# Fitting a helical minibinder to a DUF3224 protein

A surface built from β-strands poses a problem of shape and chemistry: a helical binder must cover its nonpolar side chains without leaving nearby polar groups short of partners. Here that surface belongs to a DUF3224 domain-containing protein from Micromonosporaceae, and the binder is a 71-residue miniprotein.

Target sequence: MTERATGTFTTAFEPLTSDDETIGRMRVRKTISGDLTGSGVAEMMSVGTAVEGSAGYVAIDRITGTLGGRQGSFVLQHFGLMARGQGTLTVSVVPDSGTGELTGLTGFFDIVNENGVHTYTFDYELS

Starting binder: EEKELSEEQLEQFISFAKEYGEKYGVDYEDIKEFLEKNPNFSELAKALKEQSEDNPFFSELYFPLLFLRFQ

Structure prediction before any mutation:
């Protein structure tokens, strides 16, 4: 059965060095509130292109905390593409990355910016 | 219509610029003025690209902006 968690998060950025200066690398730290409460640390890589608004990014994002009363950790993988200002972002649980009470976690994480607030909807299952 | 940075996104962008901009000779007032002139993602991205020819810190700012734009 699919369950749904909602809440908000904040982020802080830290630049990381890259051997290829055209590839941006950053560490992103998240503080997460709501049905998922905890913290996240992600490392991302991104590129822009010669065409304004066309870009790509990937990230690996480890979350530690409590989800619906269950304590553990899991990993999210981000895959984003933008084509001339039109973006898509898929954020998925890495298979078998769940620990503790989150063992067997699967799901998709959706991010929405409303009224200057980052909100999320996490649709998940435990097997 | 062009999306503008939210208040939260602006705060995060400014925080990054303040913390990491000093070593490139870019101060907080310059960042504020720059953001006032370029209130949406598209305009800001173009402006950062133009300024990066003179100061590589502006190319560094592009990547945090790109992250926020995907959010």
């Amino acid at each position: 059965m699919t369950e749904r968690a909602t809440g908000t998060f904040t982020t802080a950025f830290e630049p990381l060095t890259s051997d290829d200066e055209t590839i941006g690398r950053m560490r992103v730290r998240k503080t997460i509130s709501g049905d998922l409460t905890g913290s996240g640390v992600a490392e991302m890589m991104s590129v822009g292109t010669a065409v304004e608004g066309s870009a790509g990014y990937v990230a690996i994002d480890r979350i530690t905390g409590t989800l619906g009363g269950r304590q553990g950790s899991f990993v999210l993988q981000h895959f984003g593409l933008m084509a001339r200002g039109q973006g898509t972002l898929t954020v998925s649980v890495v298979p078998d990355s769940g620990t503790g009470e989150l063992t067997g976690l699967t799901g998709f994480f959706d991010i929405v910016n409303e009224n200057g607030v980052h909100t999320y909807t996490f649709d998940y299952e435990l097997s | 219509e062009e999306k503008e940075l939210s208040e939260e996104q602006l705060e995060q962008f400014i925080s990054f610029a303040k913390e990491y901009g000093e070593k490139y000779g870019v101060d907080y007032e310059d960042i504020k003025e720059f953001l006032e002139k370029n209130p949406n993602f598209s305009e800001l991205a173009k402006a950062l690209k133009e300024q990066s020819e003179d100061n590589p810190f502006f190319s560094e700012l592009y990547f945090p902006l790109l992250f926020l734009r995907f959010q």

All structures and effects below are computed, with outcomes taken from a structure prediction model's interface score and none confirmed by experiment. Each step alters the parent sequence, meaning the best design so far. Substituted residues always belong to the binder.

## Helix 4 and its neighbors in helix 3

Step 1 combines S52G in helix 3 with F70I in helix 4. S52 has no steady contact, while F70 rests against target A55, G56, Y57, G80, L81 and M82. The variant is predicted to bind more weakly, and the model cannot place it reliably. Glycine may loosen the helix and isoleucine may fit differently, but their effects cannot be separated.

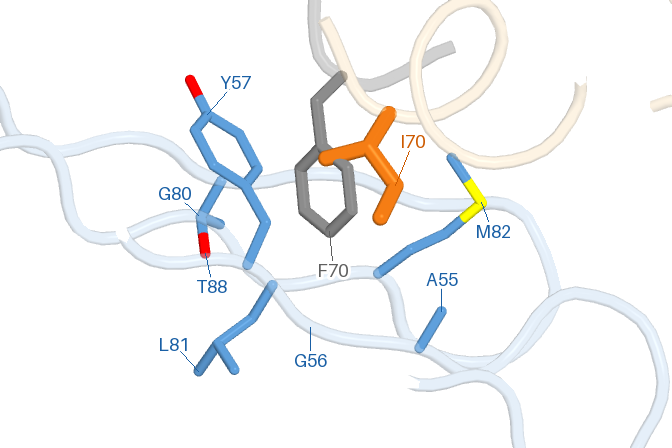
F70I near target A55, Y57 and M82, with the old side chain in gray, the new one in orange and target residues in blue. The close-ups each come from a single predicted structure, whose polar contacts are dashed; the text follows the consensus of the predictions, so the two can differ.

Step 2 makes the single substitution L66M, at a helix 4 leucine that touches target A55. It is expected to reduce affinity sharply, and no dependable binding arrangement emerges. Methionine is also hydrophobic, so its longer, unbranched shape is a likely cause.

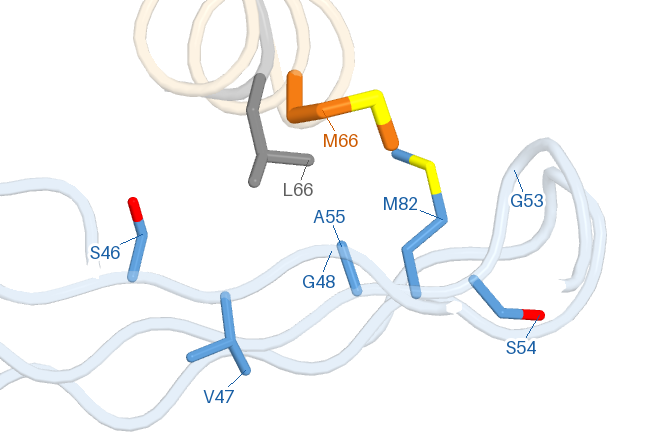
L66M beside target V47, G48 and A55.

In step 3, K49L replaces a helix 3 lysine that only grazes target T49, and F70E replaces the ring lying against target Y57 and M82. The pair is far inferior by the score, with an uncertain placement. Burying a carboxylate on a largely nonpolar patch is probably costly, although K49L may contribute.

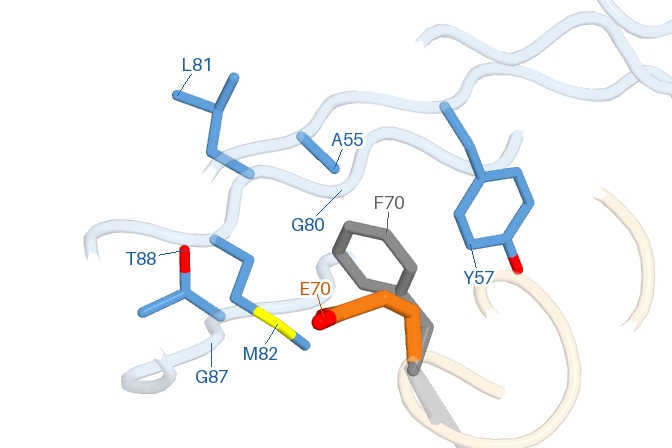
F70E near target Y57, L81 and M82, with the variant laid onto the earlier design's pose.

Step 4 tests L66A, shortening the side chain that meets target A55. Predicted binding is much weaker, and the model finds no convincing complex. Alanine may leave a gap. Together with L66M, this suggests that the position needs roughly the size and shape of leucine.

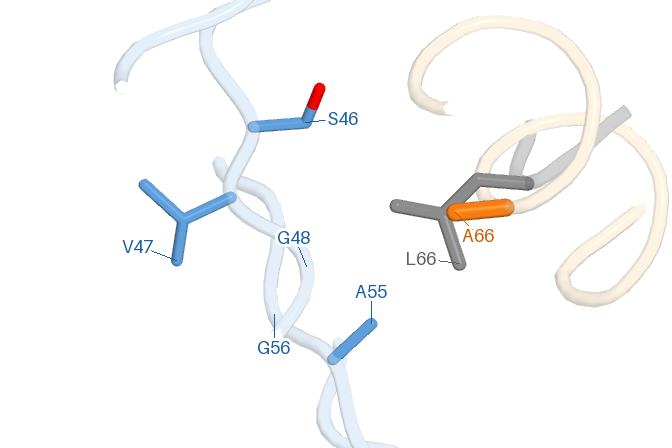
L66A near target G48, A55 and G56.

Step 5 pairs S42D with Q71G. S42, in helix 3, hydrogen-bonds to target E52, and the terminal Q71 leans on target I111 and H118. A large reduction in affinity is expected, and the binder's position becomes uncertain. Aspartate could repel target E52, while glycine offers no side chain for packing; either might matter.

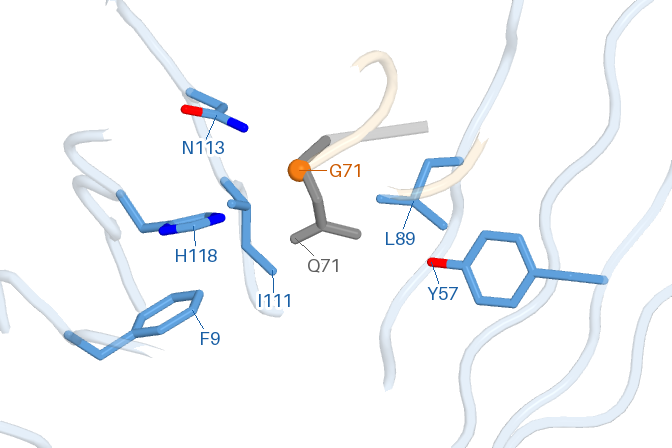
Q71G near target I111, N113 and H118.

Step 6 brings two helix 4 substitutions, F63L and R69M. F63 contacts target I23 and G24, while R69 forms a salt bridge with target E52 and lies against target M82. The variant is predicted to bind far more weakly and cannot be positioned with confidence. Methionine cannot keep the salt bridge, a plausible cost, though the change at 63 is not tested alone.

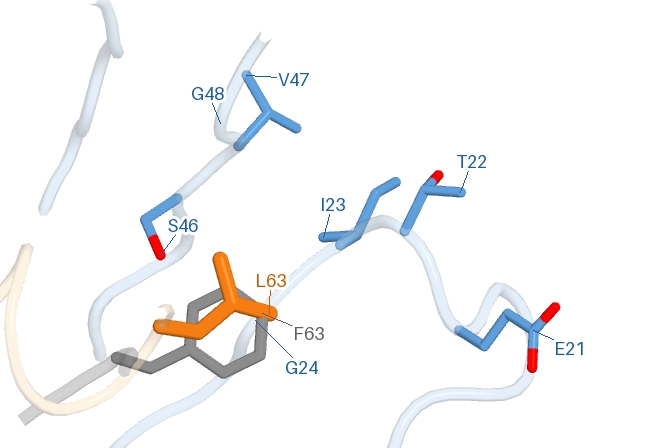
F63L beside target I23, G24 and S46.

Step 7 joins S42D and F70I, altering the hydrogen bond to target E52 and the packing around target Y57. The result is far inferior by the score, again without a trustworthy complex. Both S42D variants fare badly, which fits charge repulsion, but each carries a second substitution.

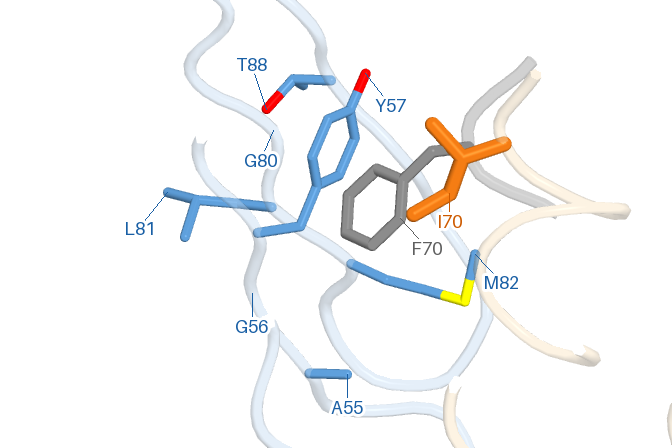
F70I among target G56, Y57, G80 and M82.

## The middle of helix 4 and the adjoining helices

Step 8 introduces F63L and F67L. F63 sits against target I23 and G24, and F67 covers target F13, M26, V28 and M44. The pair is expected to reduce affinity greatly, and no reliable contacts can be assigned. Removing two rings may leave too little flat surface against the strands.

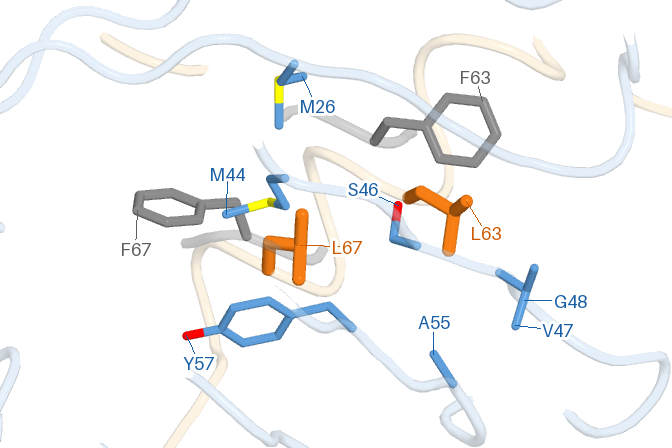
F67L and F63L near target M26, M44, S46 and Y57.

Step 9 combines K46Y, at a helix 3 lysine touching target E52, with F67H, at the ring over target F13, M26, V28 and M44. Binding is predicted to be weaker, with the placement in doubt. Polar histidine may suit that hydrophobic cluster poorly, and losing a positive charge near target E52 could also count.

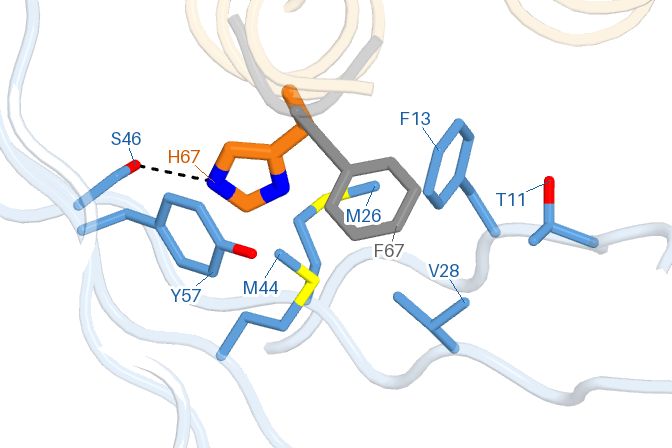
F67H among target F13, M26, V28 and M44.

Step 10 makes F63H alone, replacing the phenyl ring next to target I23 and G24. This is expected to enhance affinity, and the variant becomes the parent sequence. H63 still packs against target G24 and now hydrogen-bonds to target S46. The likely advantage is that histidine remains a flat ring while giving the serine hydroxyl a partner.

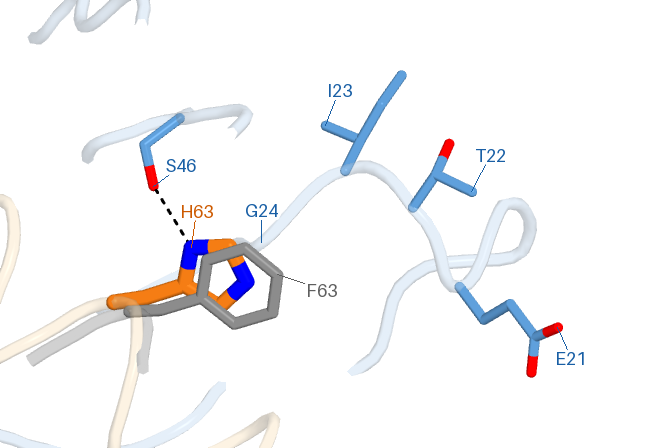
F63H beside target I23, G24 and S46.

Step 11 moves to helix 1 with F16N, where the phenylalanine spans target F13 and P15. The variant is predicted to bind much more weakly than its parent. N16 reaches only target F13, and two other contacts disappear: binder Y20 with target E14, and binder F67 with target T11. A small polar amide probably covers too little of this patch, and the wider losses suggest that F16 helps seat the binder.

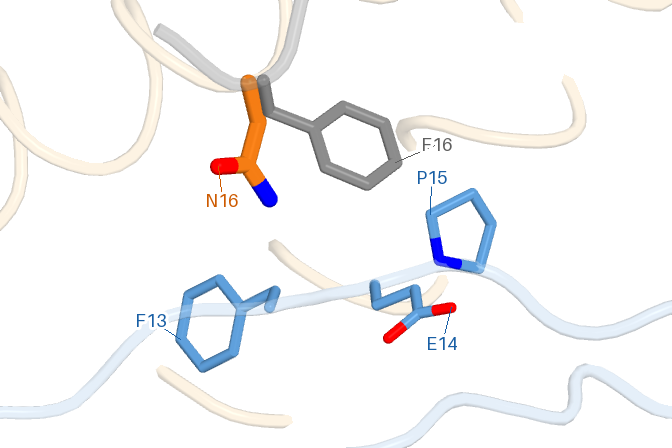
F16N next to target F13, E14 and P15.

Step 12 enlarges two helix 4 residues through L68F and F70Y. L68 has been seen touching target F13, and F70 occupies the patch around target Y57 and M82. The combination is far inferior by the score and yields no credible complex. Crowding or an unpaired tyrosine hydroxyl could be responsible, but there are no modelled contacts to check.

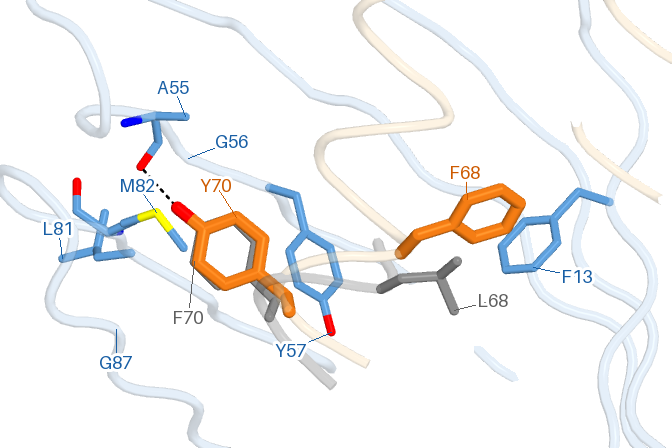
F70Y and L68F near target F13, Y57, L81 and M82.

Step 13 makes E60Y and P64I in helix 4. E60 only brushes target P15, whereas P64 contacts target F13 and M26. The pair is predicted to bind far more tightly and is carried forward as the parent sequence.

Y60 lies against target P15 and M26 and hydrogen-bonds to the backbone of target L16, while I64 keeps the proline's partners. Binder F16 gains contact with target M26 and binder E8 with target G116, although binder F67 loses target M26 and binder L68 loses target F13. Tyrosine probably covers nonpolar surface that glutamate left open, and isoleucine restores a backbone NH that may steady the helix. The credit belongs to the pair.

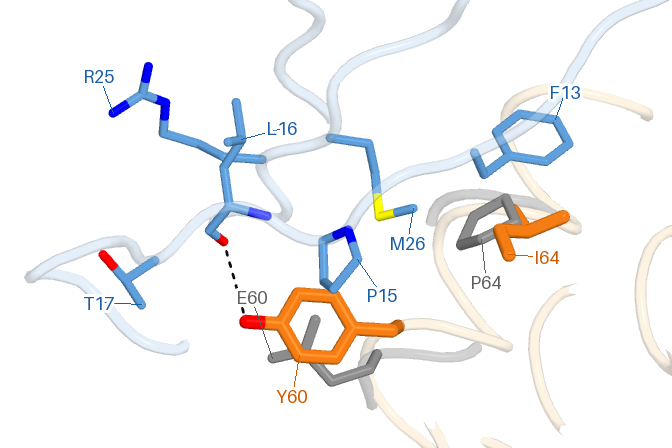
E60Y and P64I near target F13, P15, L16 and M26.

## The surface around target Y57

Step 14 combines Q12E and F67Y. Q12, in helix 1, hydrogen-bonds to the side chain and backbone of target T11, and F67 now touches target T11, F13, V28, M44 and Y57. Predicted affinity is essentially unchanged, so the parent stays. Y67 keeps the same partners, and E12 loses only the backbone bond. Preserving the ring's packing probably explains the tolerance.

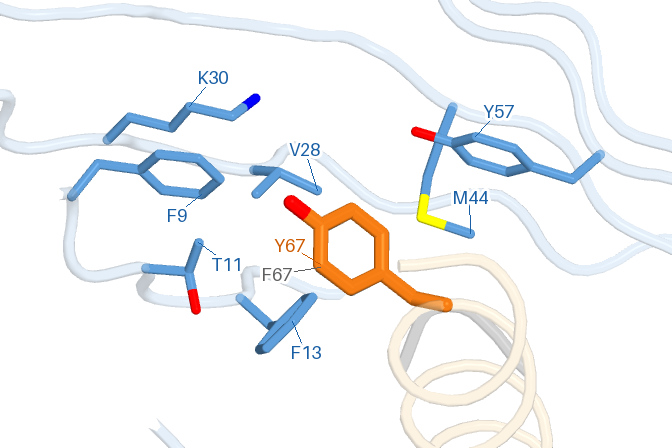
F67Y among target T11, F13, V28, M44 and Y57.

Step 15 places isoleucine at two sites: L66I, against target A55, and F70I, on the patch around target Y57 and M82. The score is about level, and the parent is retained. I66 still meets target A55, while I70 gives up A55 and reaches target L89. Binder Q71 gains a hydrogen bond to target H118, binder H63 loses one to the backbone of target G24, and some packing shifts near target T11 and F13. These changes may offset one another. Position 70 evidently can do without a ring in this parent.

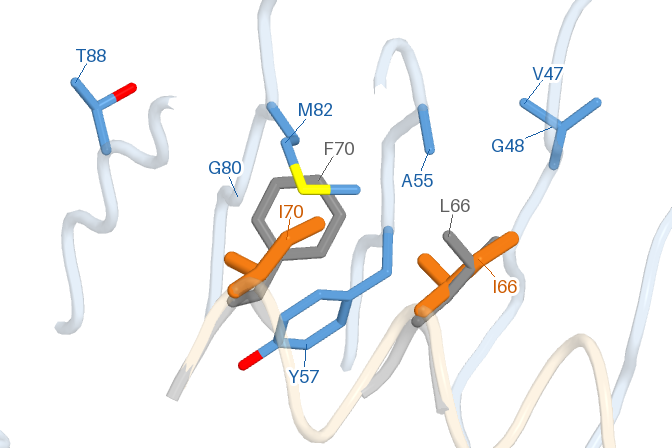
F70I and L66I near target A55, Y57, G80 and M82.

Step 16 pairs S42N, at the serine bonded to target E52, with F67Y, at the ring between target F13 and Y57. Little change in affinity is expected, and neither substitution is kept. N42 makes only a glancing contact with target E52, while Y67 preserves its packing. The serine's hydrogen bond therefore seems dispensable here, at least with a neutral replacement.

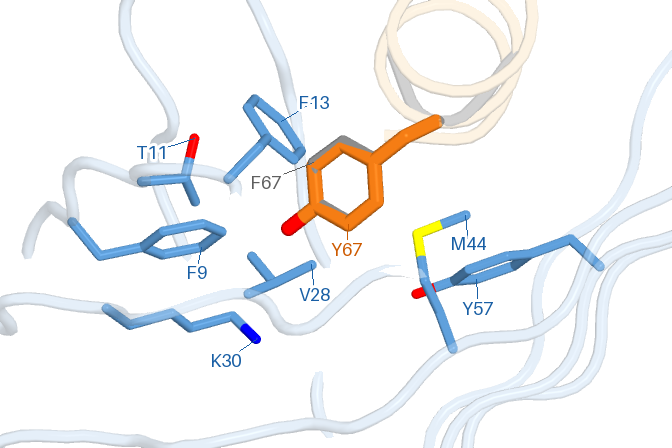
F67Y near target F13, V28, M44 and Y57.

Step 17 makes F67Y and F70I, changing both rings that contact target Y57. The variant is predicted to bind about as tightly as the parent, which remains in place. Y67 loses target T11, I70 loses target A55, and binder F16 loses target M26. Meanwhile binder Q71 gains packing with target Y57 and a hydrogen bond to target H118, perhaps compensating. F70I appeared in losing variants earlier, so its accompanying substitutions or the different parent probably matter.

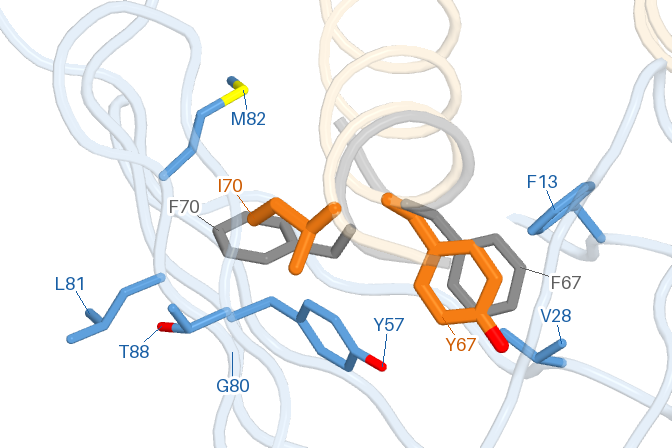
F70I and F67Y near target F13, Y57, L81 and M82.

Step 18 introduces F67M and R69A, replacing the ring over the target F13 cluster and the arginine that contacts target E52 and M82. The pair is expected to reduce affinity severely and is discarded. M67 keeps target F13, M44 and Y57 but loses T11 and V28. A69 has no salt bridge and hardly reaches target M82, and binder S6 loses a hydrogen bond to the backbone of target N115. Reduced packing and the missing charge pair may both contribute.

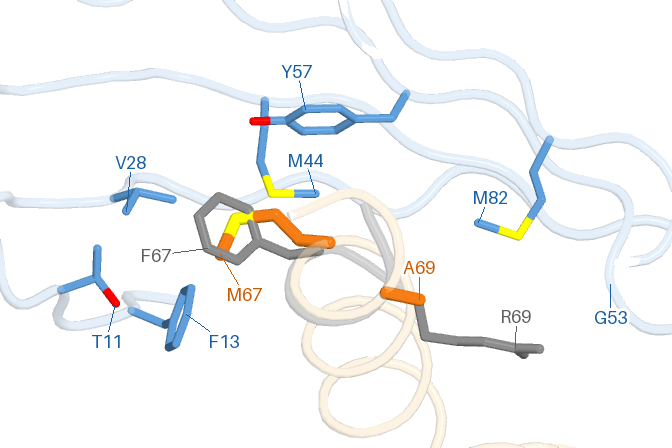
F67M and R69A near target F13, V28, Y57 and M82.

## The whole interface

The best design is that of step 13, carrying E60Y, F63H and P64I. It is far superior to the starting binder by the score, and its interface is confidently predicted.

Final binder: EEKELSEEQLEQFISFAKEYGEKYGVDYEDIKEFLEKNPNFSELAKALKEQSEDNPFFSYLYHILLFLRFQ

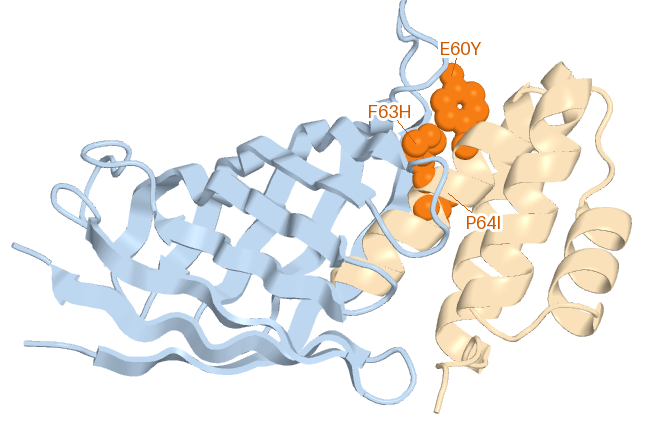
The final complex, with the target in pale blue, the binder in pale orange and side chains that differ from the start as orange spheres.

The predictions favor a mostly hydrophobic helix 4 face with a few well-placed polar groups. Binder Y60 and I64 together cover target F13, P15 and M26, supported by the ring of binder F16. At binder position 63, histidine is preferred to phenylalanine, probably because it can bond to target S46.

Further along the binder, the predictions favor phenylalanine or tyrosine at 67 and leucine or isoleucine at 66. Position 70 suits phenylalanine, with isoleucine tolerated in the final background. R69 appears worth keeping opposite target E52, although it is never changed alone.

The clearest things to avoid are asparagine at binder position 16 and methionine or alanine at 66, each predicted to weaken binding greatly by itself. Paired substitutions argue more tentatively against aspartate at 42, glutamate or tyrosine at 70, leucine at 63, and leucine, methionine or histidine at 67.